Interviewer: The target is small, acid-soluble spore protein I from Thermoanaerobacterium.

Target sequence: MDIRRIVLDNLKNRSKDEIKGFIQDAVDTKEENAIPGLGIIFEAAWEKMNDAEKNNMMDYVMRGIS

Starting antibody Fv: VH: QVQLVQSGAEVKKPGASVKVSCKAFGKNFSFIPMHWVRQAPGQGLEWVGWIRLANGETNYAQKFQGRVTMTRDTSISTAYMELSRLRSDDTAVYYCARELGFLGTPGIWGQGTMVTVSS VL: DIQMTQSPSSVSASVGDRVTIACRASESIYDYLNWYQQRPGKAPQLLIYAADILYSGVPSRFSGSGSGTDFTLTINSLQPEDFATYYCQQDYGNPWTFGGGTKLEIK

This is the structural model for those sequences.
Amino acid sequence: MDIRRIVLDNLKNRSKDEIKGFIQDAVDTKEENAIPGLGIIFEAAWEKMNDAEKNNMMDYVMRGIS
Amino acid sequence: QVQLVQSGAEVKKPGASVKVSCKAFGKNFSFIPMHWVRQAPGQGLEWVGWIRLANGETNYAQKFQGRVTMTRDTSISTAYMELSRLRSDDTAVYYCARELGFLGTPGIWGQGTMVTVSS
Amino acid sequence: DIQMTQSPSSVSASVGDRVTIACRASESIYDYLNWYQQRPGKAPQLLIYAADILYSGVPSRFSGSGSGTDFTLTINSLQPEDFATYYCQQDYGNPWTFGGGTKLEIK
Repeated sequence: MDIRRIVLDNLKNRSKDEIKGFIQDAVDTKEENAIPGLGIIFEAAWEKMNDAEKNNMMDYVMRGIS
Repeated sequence: QVQLVQSGAEVKKPGASVKVSCKAFGKNFSFIPMHWVRQAPGQGLEWVGWIRLANGETNYAQKFQGRVTMTRDTSISTAYMELSRLRSDDTAVYYCARELGFLGTPGIWGQGTMVTVSS
Repeated sequence: DIQMTQSPSSVSASVGDRVTIACRASESIYDYLNWYQQRPGKAPQLLIYAADILYSGVPSRFSGSGSGTDFTLTINSLQPEDFATYYCQQDYGNPWTFGGGTKLEIK
């Protein structure tokens, strides 16, 4: 099984609004089955960021976990 | 968790149409696609199609193309499936089912609506 | 369309038994295979997705295996609530298709 491939395949060609809705649904329901998907999309975004973008993202992460 | 509540049982004659509703209780109705699946008595499951609730885009199984119409009313968090030119082999329980966002798998199902077509 | 073939169509078993249900796809669907349980008069309920991942709240006596074209659902130590019909379903290709079902009955 390859959960990364399945999640990313499902999300390709989905709109920004749809993916935002998937994120919001995961946050609202607290379902453990959604945790890998949240991690996978964060990883995908992180890998495309430059250092400045990563630093900016960490501001949001630090605020969220404080 | 999202709950899906469907309209009540219908009895129809051949040639008529039926419109089944599926009301969602919970957040994010408009962002997560809704599927329709049917099951004839004593038979297996058969996918009818899906609707993307955000924009109304639909995708129907070839078998139903030309007879099925899926719509939604986002103001009341409700999806609809209408099947026209009914015949006796359309007798089935019709389910709505919502995807599990990231996975695309239908994990949340309505209780089903029995549609009986008889002369 | 991708055809899904389940076997057996029915099986009789006793509480405590181990049961294995097979599902075969007409072409490779990789691991895009889901399993559902349906009790009489109720909607299907998701048991396993991605061939072998248990859905939230599903007991560990359920397990899935396989990839490509051949898949298996296994139920270890059957319980009274497990007597139901089981369906496999592929979501790799359009349209989605289901297996014909396997009815698990109490012996």

Designer: All structures and binding outcomes here are computed predictions, not measurements.

Interviewer: The first round swaps H: glutamate 99 to leucine. H: and L: mark the binder's heavy and light chains, each numbered sequentially, and unprefixed residues are the target's. What happens?

Designer: H:Glu99 forms a salt bridge with Arg14. The variant is predicted to bind more weakly, so the start remains the working design. No reliable bound arrangement emerges, but leucine is probably a poor partner for a charged arginine.

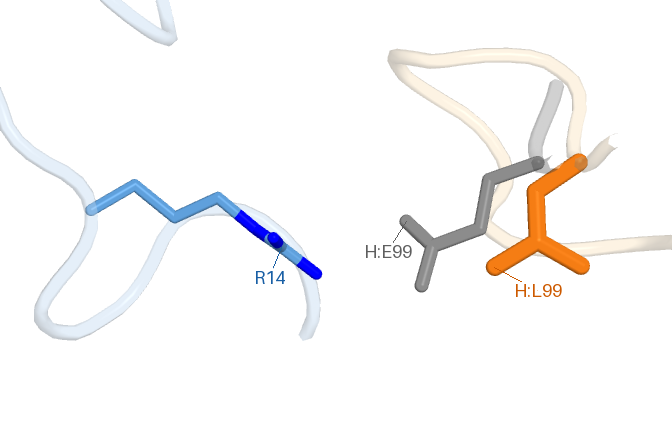
H: glutamate 99 to leucine beside Arg14, with the old side chain gray, the new one orange and the target blue. Here and below, any dashes link polar atoms that lie close in one sampled model; some don't hold up in repeat predictions, and the text doesn't count them.

Interviewer: What about H: glycine 104 to proline, in the same CDR-H3 loop?

Designer: The glycine only grazes Asn10. With proline, the antibody is predicted to bind more tightly, and this becomes the working design. H:Pro104 rests against Ile6 and Asn10, and H:Leu103 reaches Ile3. The ring likely adds nonpolar surface and steadies the loop.

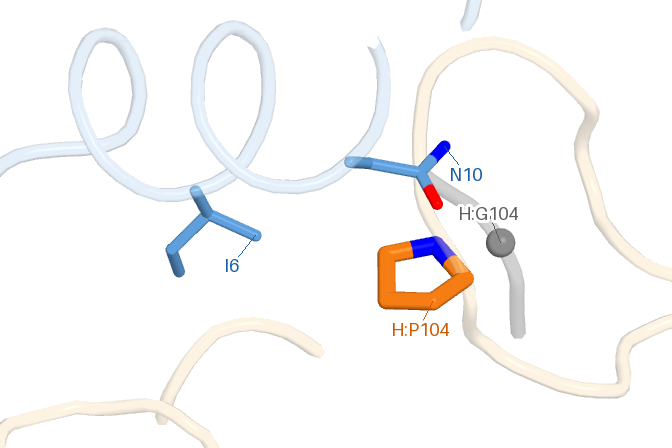
H: glycine 104 to proline, with target Ile6 and Asn10.

Interviewer: And H: glycine 101 to serine?

Designer: H:Gly101 makes a backbone hydrogen bond to Asn10. Predicted binding is about the same, so glycine stays. Serine bonds to Asp25 instead, perhaps offsetting the loss of both that bond and the H:Glu99 salt bridge.

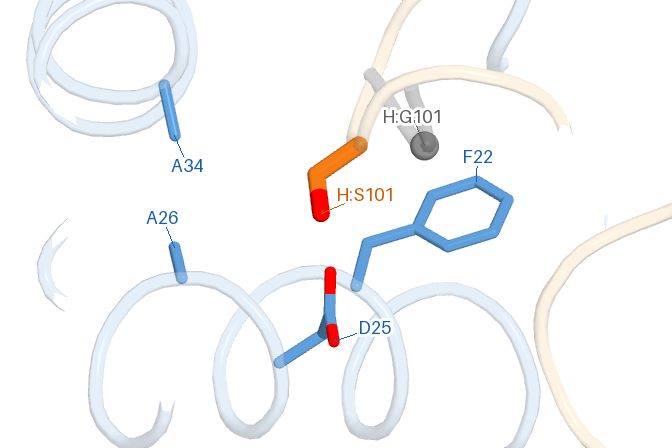
H: glycine 101 to serine, with target Phe22, Asp25, Ala26 and Ala34.

Interviewer: In CDR-H1, how does H: isoleucine 32 to tyrosine fare?

Designer: Isoleucine lies against Phe22 and Asp25. Modelled affinity hardly moves, and the swap is dropped. Tyrosine keeps both contacts and hydrogen bonds to Asp25, but H:Arg98 loses its salt bridge there, so gains and losses may cancel.

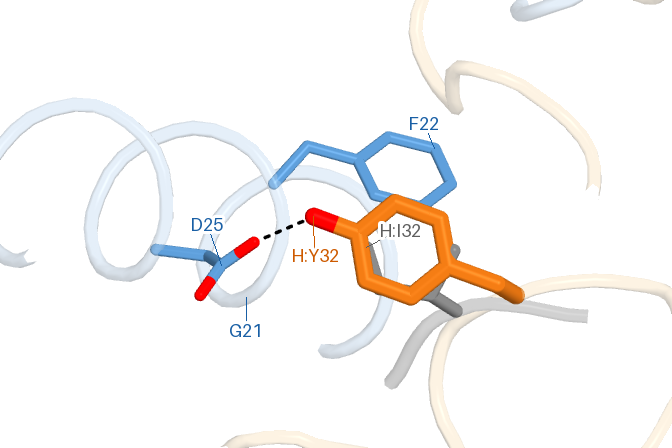
H: isoleucine 32 to tyrosine, near target Gly21, Phe22 and Asp25.

Interviewer: Next door, H: phenylalanine 31 to serine?

Designer: The ring touches Gly21. The variant is predicted to bind about as tightly, and phenylalanine stays. Serine also reaches Gly21, suggesting that this contact needs no large side chain.

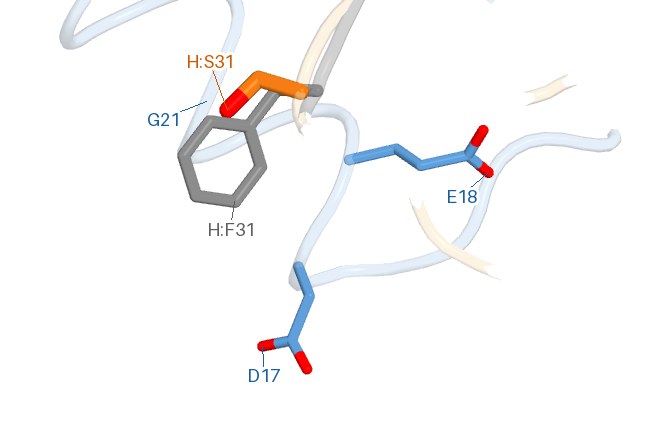
H: phenylalanine 31 to serine, near target Asp17, Glu18 and Gly21.

Interviewer: What comes of H: phenylalanine 102 to asparagine?

Designer: This CDR-H3 ring sits among Val7, Leu11, Phe22, Ile23, Ala34, Gly37, Leu38 and Ile41, with a backbone hydrogen bond to Asn10. The variant is predicted to bind much more weakly and is discarded. Its placement is uncertain, but a small polar amide presumably cannot fill that hydrophobic pocket.

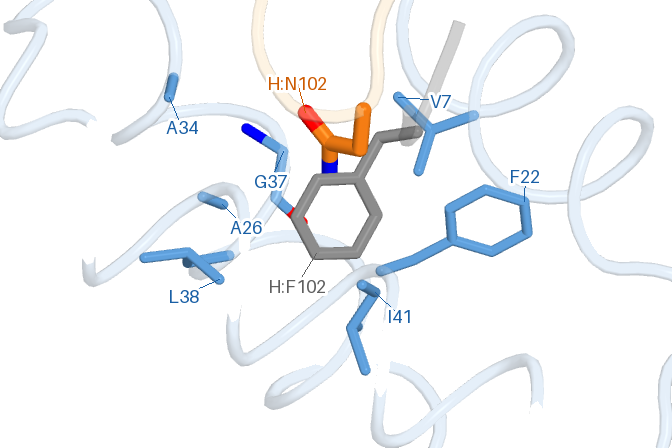
H: phenylalanine 102 to asparagine, amid target residues including Val7, Phe22, Leu38 and Ile41.

Interviewer: And H: proline 33 to isoleucine?

Designer: This CDR-H1 proline contacts Phe22. The swap is predicted to tighten binding and joins the working design. H:Ile33 leans on Arg14, while H:Arg52 gains a hydrogen bond to the Asn13 backbone and H:Glu99 one to Asn10. Isoleucine may suit the nonpolar stem of Arg14 and let its neighbours settle.

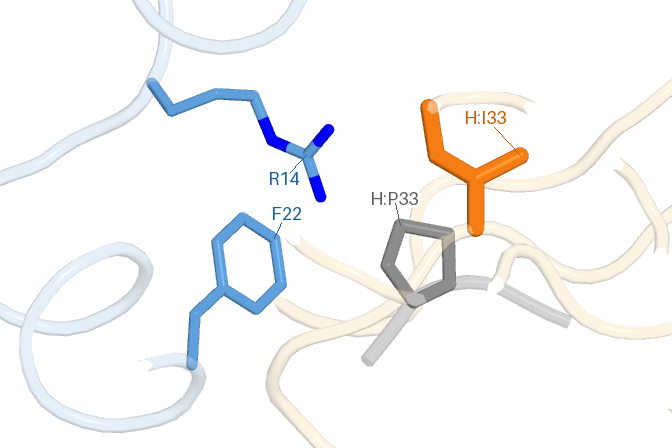
H: proline 33 to isoleucine, with target Arg14 and Phe22.

Interviewer: In CDR-H2, H: alanine 54 to leucine?

Designer: Alanine touches Glu18. Expected binding is essentially unchanged, so alanine remains. Leucine meets the same residue, its bulk apparently finding nothing new, and the bond from H:Glu99 to Asn10 disappears.

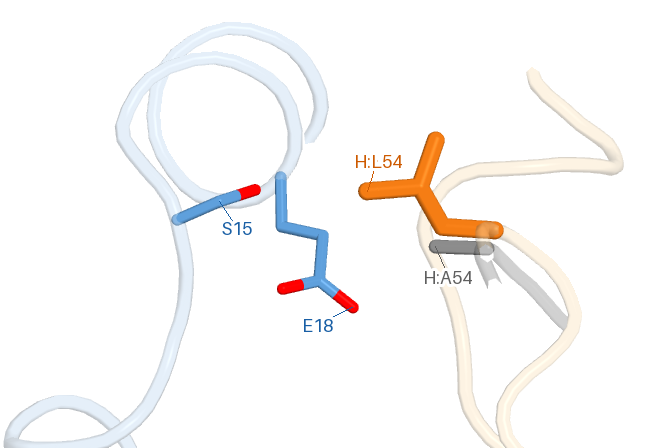
H: alanine 54 to leucine, near target Ser15 and Glu18.

Interviewer: How about H: phenylalanine 102 to tyrosine?

Designer: Phenylalanine occupies the hydrophobic pocket. The tyrosine version is predicted to bind more weakly and is set aside. It hydrogen bonds to the Asn33 backbone but loses Leu11, Ile23, Leu38 and Ile41. The hydroxyl probably keeps the ring from seating as deeply.

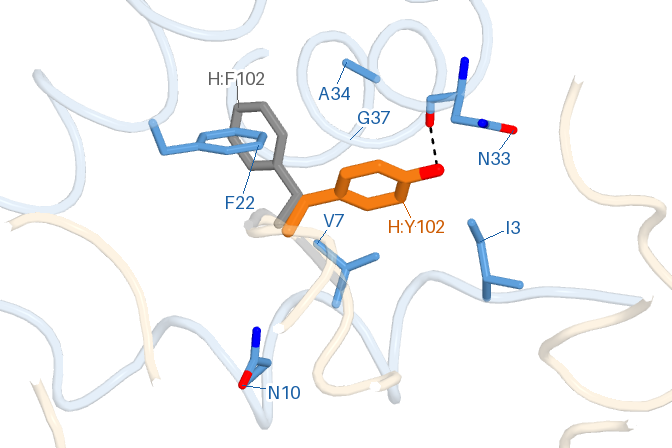
H: phenylalanine 102 to tyrosine, amid target residues including Val7, Asn10, Phe22 and Asn33.

Interviewer: This round pairs L: tyrosine 32 to phenylalanine with L: tyrosine 49 to arginine. What follows?

Designer: L:Tyr32, in CDR-L1, contacts Arg5 and Ile6 and hydrogen bonds to Asp9; framework L:Tyr49 skims Ile3 and Asn33. The variant is predicted to bind far more weakly, so both tyrosines stay. L:Phe32 keeps only Ile6, and L:Arg49 just brushes Asn33. The missing bond to Asp9 may matter, but the swaps' effects cannot be separated.

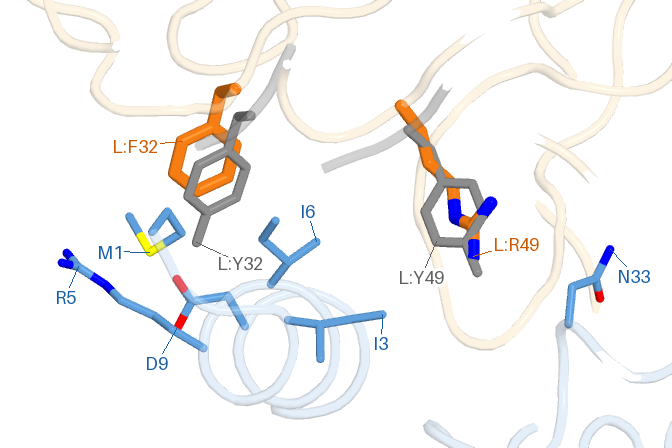
L: tyrosine 32 to phenylalanine and L: tyrosine 49 to arginine, with target residues including Arg5, Ile6, Asp9 and Asn33.

Interviewer: And L: tyrosine 30 to tryptophan?

Designer: This CDR-L1 tyrosine lies against Arg5. Computed affinity holds roughly level, and tyrosine is retained. Tryptophan makes the same contact, so either ring seems adequate.

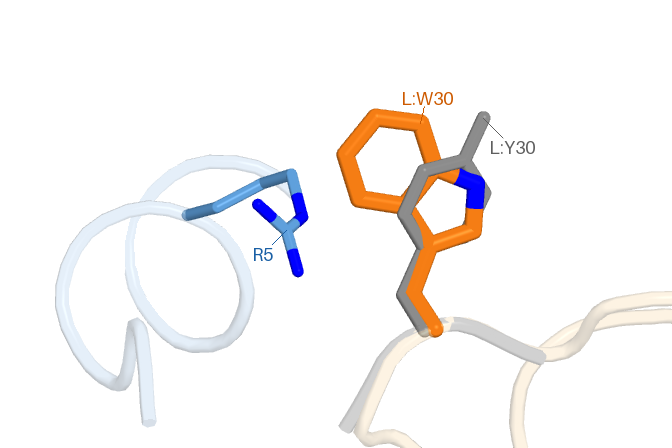
L: tyrosine 30 to tryptophan, beside target Arg5.

Interviewer: What of H: glycine 101 to glutamate, together with L: tyrosine 32 to leucine?

Designer: The glycine bonds to Asn10, and the tyrosine engages Arg5, Ile6 and Asp9. Weaker binding is predicted, and neither swap is kept. H:Glu101 touches Phe22 and Ala34 but brings its negative charge against Asp25, while L:Leu32 retains only Ile6. Repulsion, the lost Asp9 bond or both could be responsible.

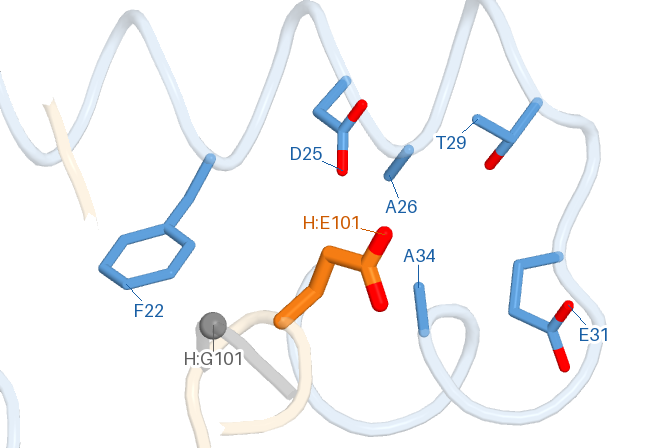
H: glycine 101 to glutamate, with target residues including Phe22, Asp25 and Ala34.

Interviewer: How does L: aspartate 31 to glutamate do?

Designer: The aspartate touches Met1 and hydrogen bonds to the backbones of Met1 and Asp2. Little changes in predicted binding, so it stays. Glutamate gives up those bonds and sits near the like-charged Asp2; the contacts don't explain why that is tolerated.

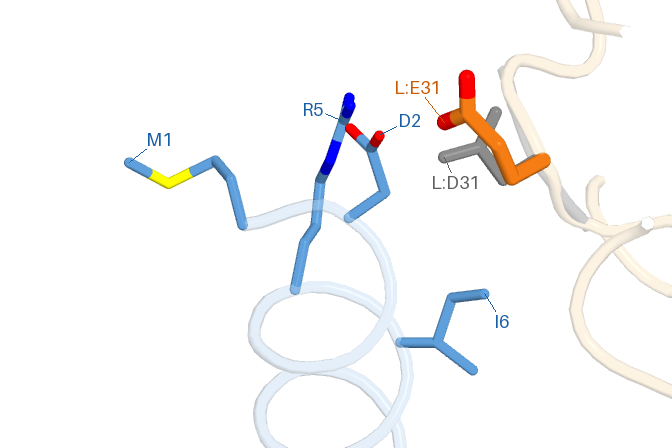
L: aspartate 31 to glutamate, near target Met1, Asp2, Arg5 and Ile6.

Interviewer: And H: asparagine 28 to threonine?

Designer: This CDR-H1 asparagine lightly touches Gly21, Gln24 and Asp25. The variant is expected to bind similarly and is not adopted. Threonine settles against Asp25 while H:Glu99 loses its bond to Asn10, possibly an even trade.

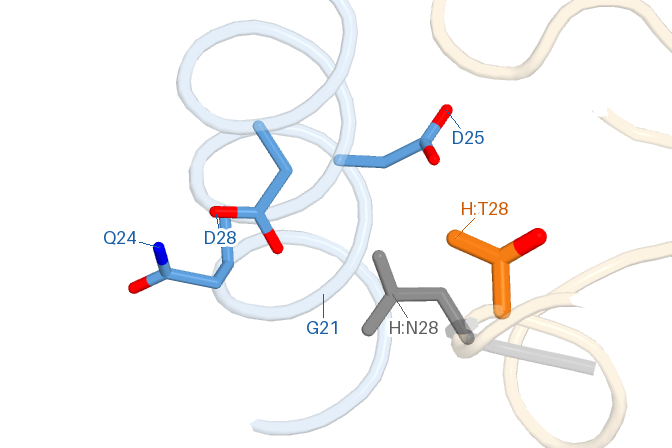
H: asparagine 28 to threonine, near target Gly21, Gln24, Asp25 and Asp28.

Interviewer: What about H: isoleucine 32 to phenylalanine with L: tyrosine 49 to threonine?

Designer: H:Ile32 now only grazes Phe22, and L:Tyr49 scarcely reaches Ile3 and Asn33. This variant is predicted to bind much more tightly and becomes the working design. H:Phe32 presses against Phe22 and Asp25, while L:Thr49 makes no lasting target contact. H:Asn28 gains a hydrogen bond to Asp28, and L:Asp31 a salt bridge to Arg5. Aromatic packing may help, but H:Tyr32 brought no gain earlier, and neither swap can be credited alone.

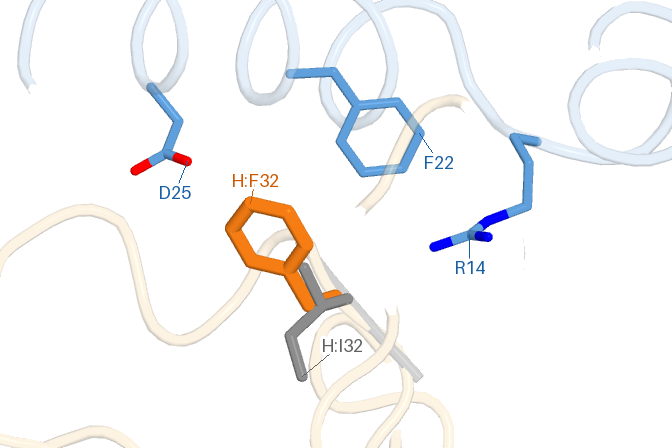
H: isoleucine 32 to phenylalanine, with target Arg14, Phe22 and Asp25.

Interviewer: And H: glutamate 99 to serine with H: phenylalanine 102 to leucine?

Designer: The old residues supply the Arg14 salt bridge and the ring in the pocket. Without them, the antibody is predicted to bind much more weakly, so both stay. No dependable complex emerges. Lost charge pairing and an underfilled pocket are both plausible causes.

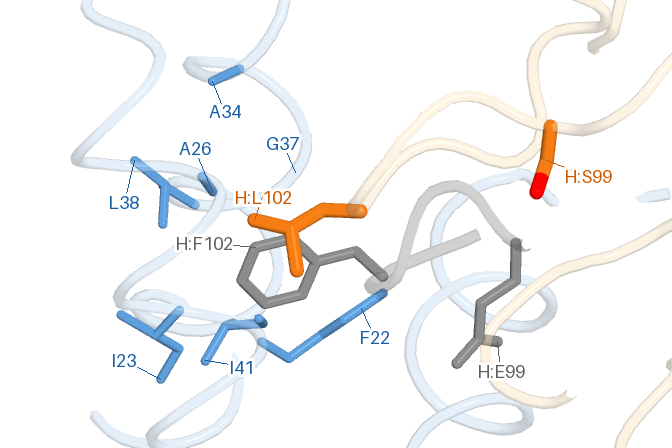
H: glutamate 99 to serine and H: phenylalanine 102 to leucine, with target residues including Phe22, Ile23, Leu38 and Ile41.

Interviewer: How about H: phenylalanine 31 to lysine with L: tyrosine 30 to tryptophan?

Designer: H:Phe31 now contacts Glu18, Gly21 and Phe22, with a backbone hydrogen bond to Arg14; L:Tyr30 rests on Arg5. Predicted binding is comparable, and the working design stands. Lysine trades Phe22 for a salt bridge with Asp17, perhaps breaking even, and tryptophan keeps Arg5.

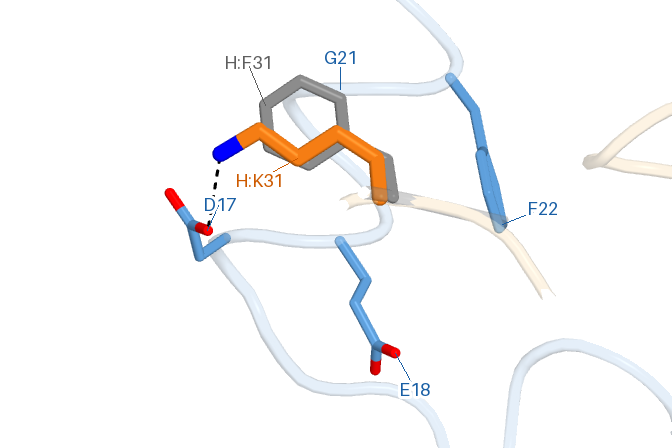
H: phenylalanine 31 to lysine, near target Asp17, Glu18, Gly21 and Phe22.

Interviewer: Which design is best overall?

Designer: The one carrying H:Phe32, H:Ile33, H:Pro104 and L:Thr49, which is predicted to bind much more tightly than the start.

Final sequence: VH: QVQLVQSGAEVKKPGASVKVSCKAFGKNFSFFIMHWVRQAPGQGLEWVGWIRLANGETNYAQKFQGRVTMTRDTSISTAYMELSRLRSDDTAVYYCARELGFLPTPGIWGQGTMVTVSS VL: DIQMTQSPSSVSASVGDRVTIACRASESIYDYLNWYQQRPGKAPQLLITAADILYSGVPSRFSGSGSGTDFTLTINSLQPEDFATYYCQQDYGNPWTFGGGTKLEIK

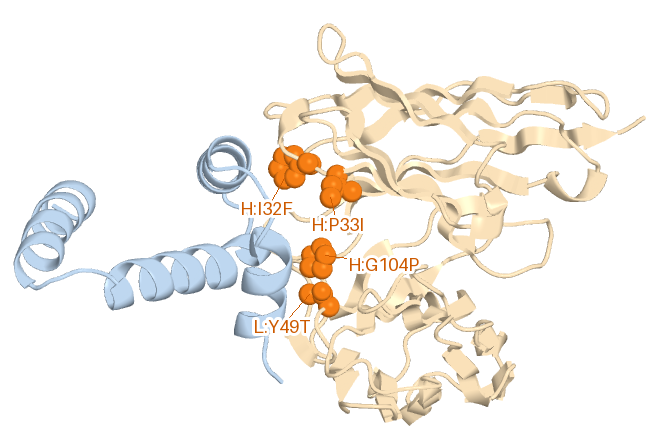
The final complex, with the target pale blue, the binder pale orange and side chains that differ from the start as orange spheres.

Interviewer: So what does this target want from a binder?

Designer: The predictions favor a hydrophobic anchor with polar partners around it. H:Phe102 fills the pocket between the target's helices, flanked by a small residue at H:101 and by H:Pro104 against Ile6 and Asn10. Arg14 takes an acid at H:99 and nonpolar packing from H:Ile33. H:Phe32 against Phe22 is favored together with the small L:Thr49. L:Tyr32, bonded to Asp9, looks worth keeping, though that evidence comes only from paired swaps.

Positions H:28, H:31, H:54, L:30 and L:31 tolerate the alternatives tried, without predicted gain. The predictions argue against polar groups in the pocket, removing the acid at H:99 and, less certainly, placing a negative charge beside Asp25.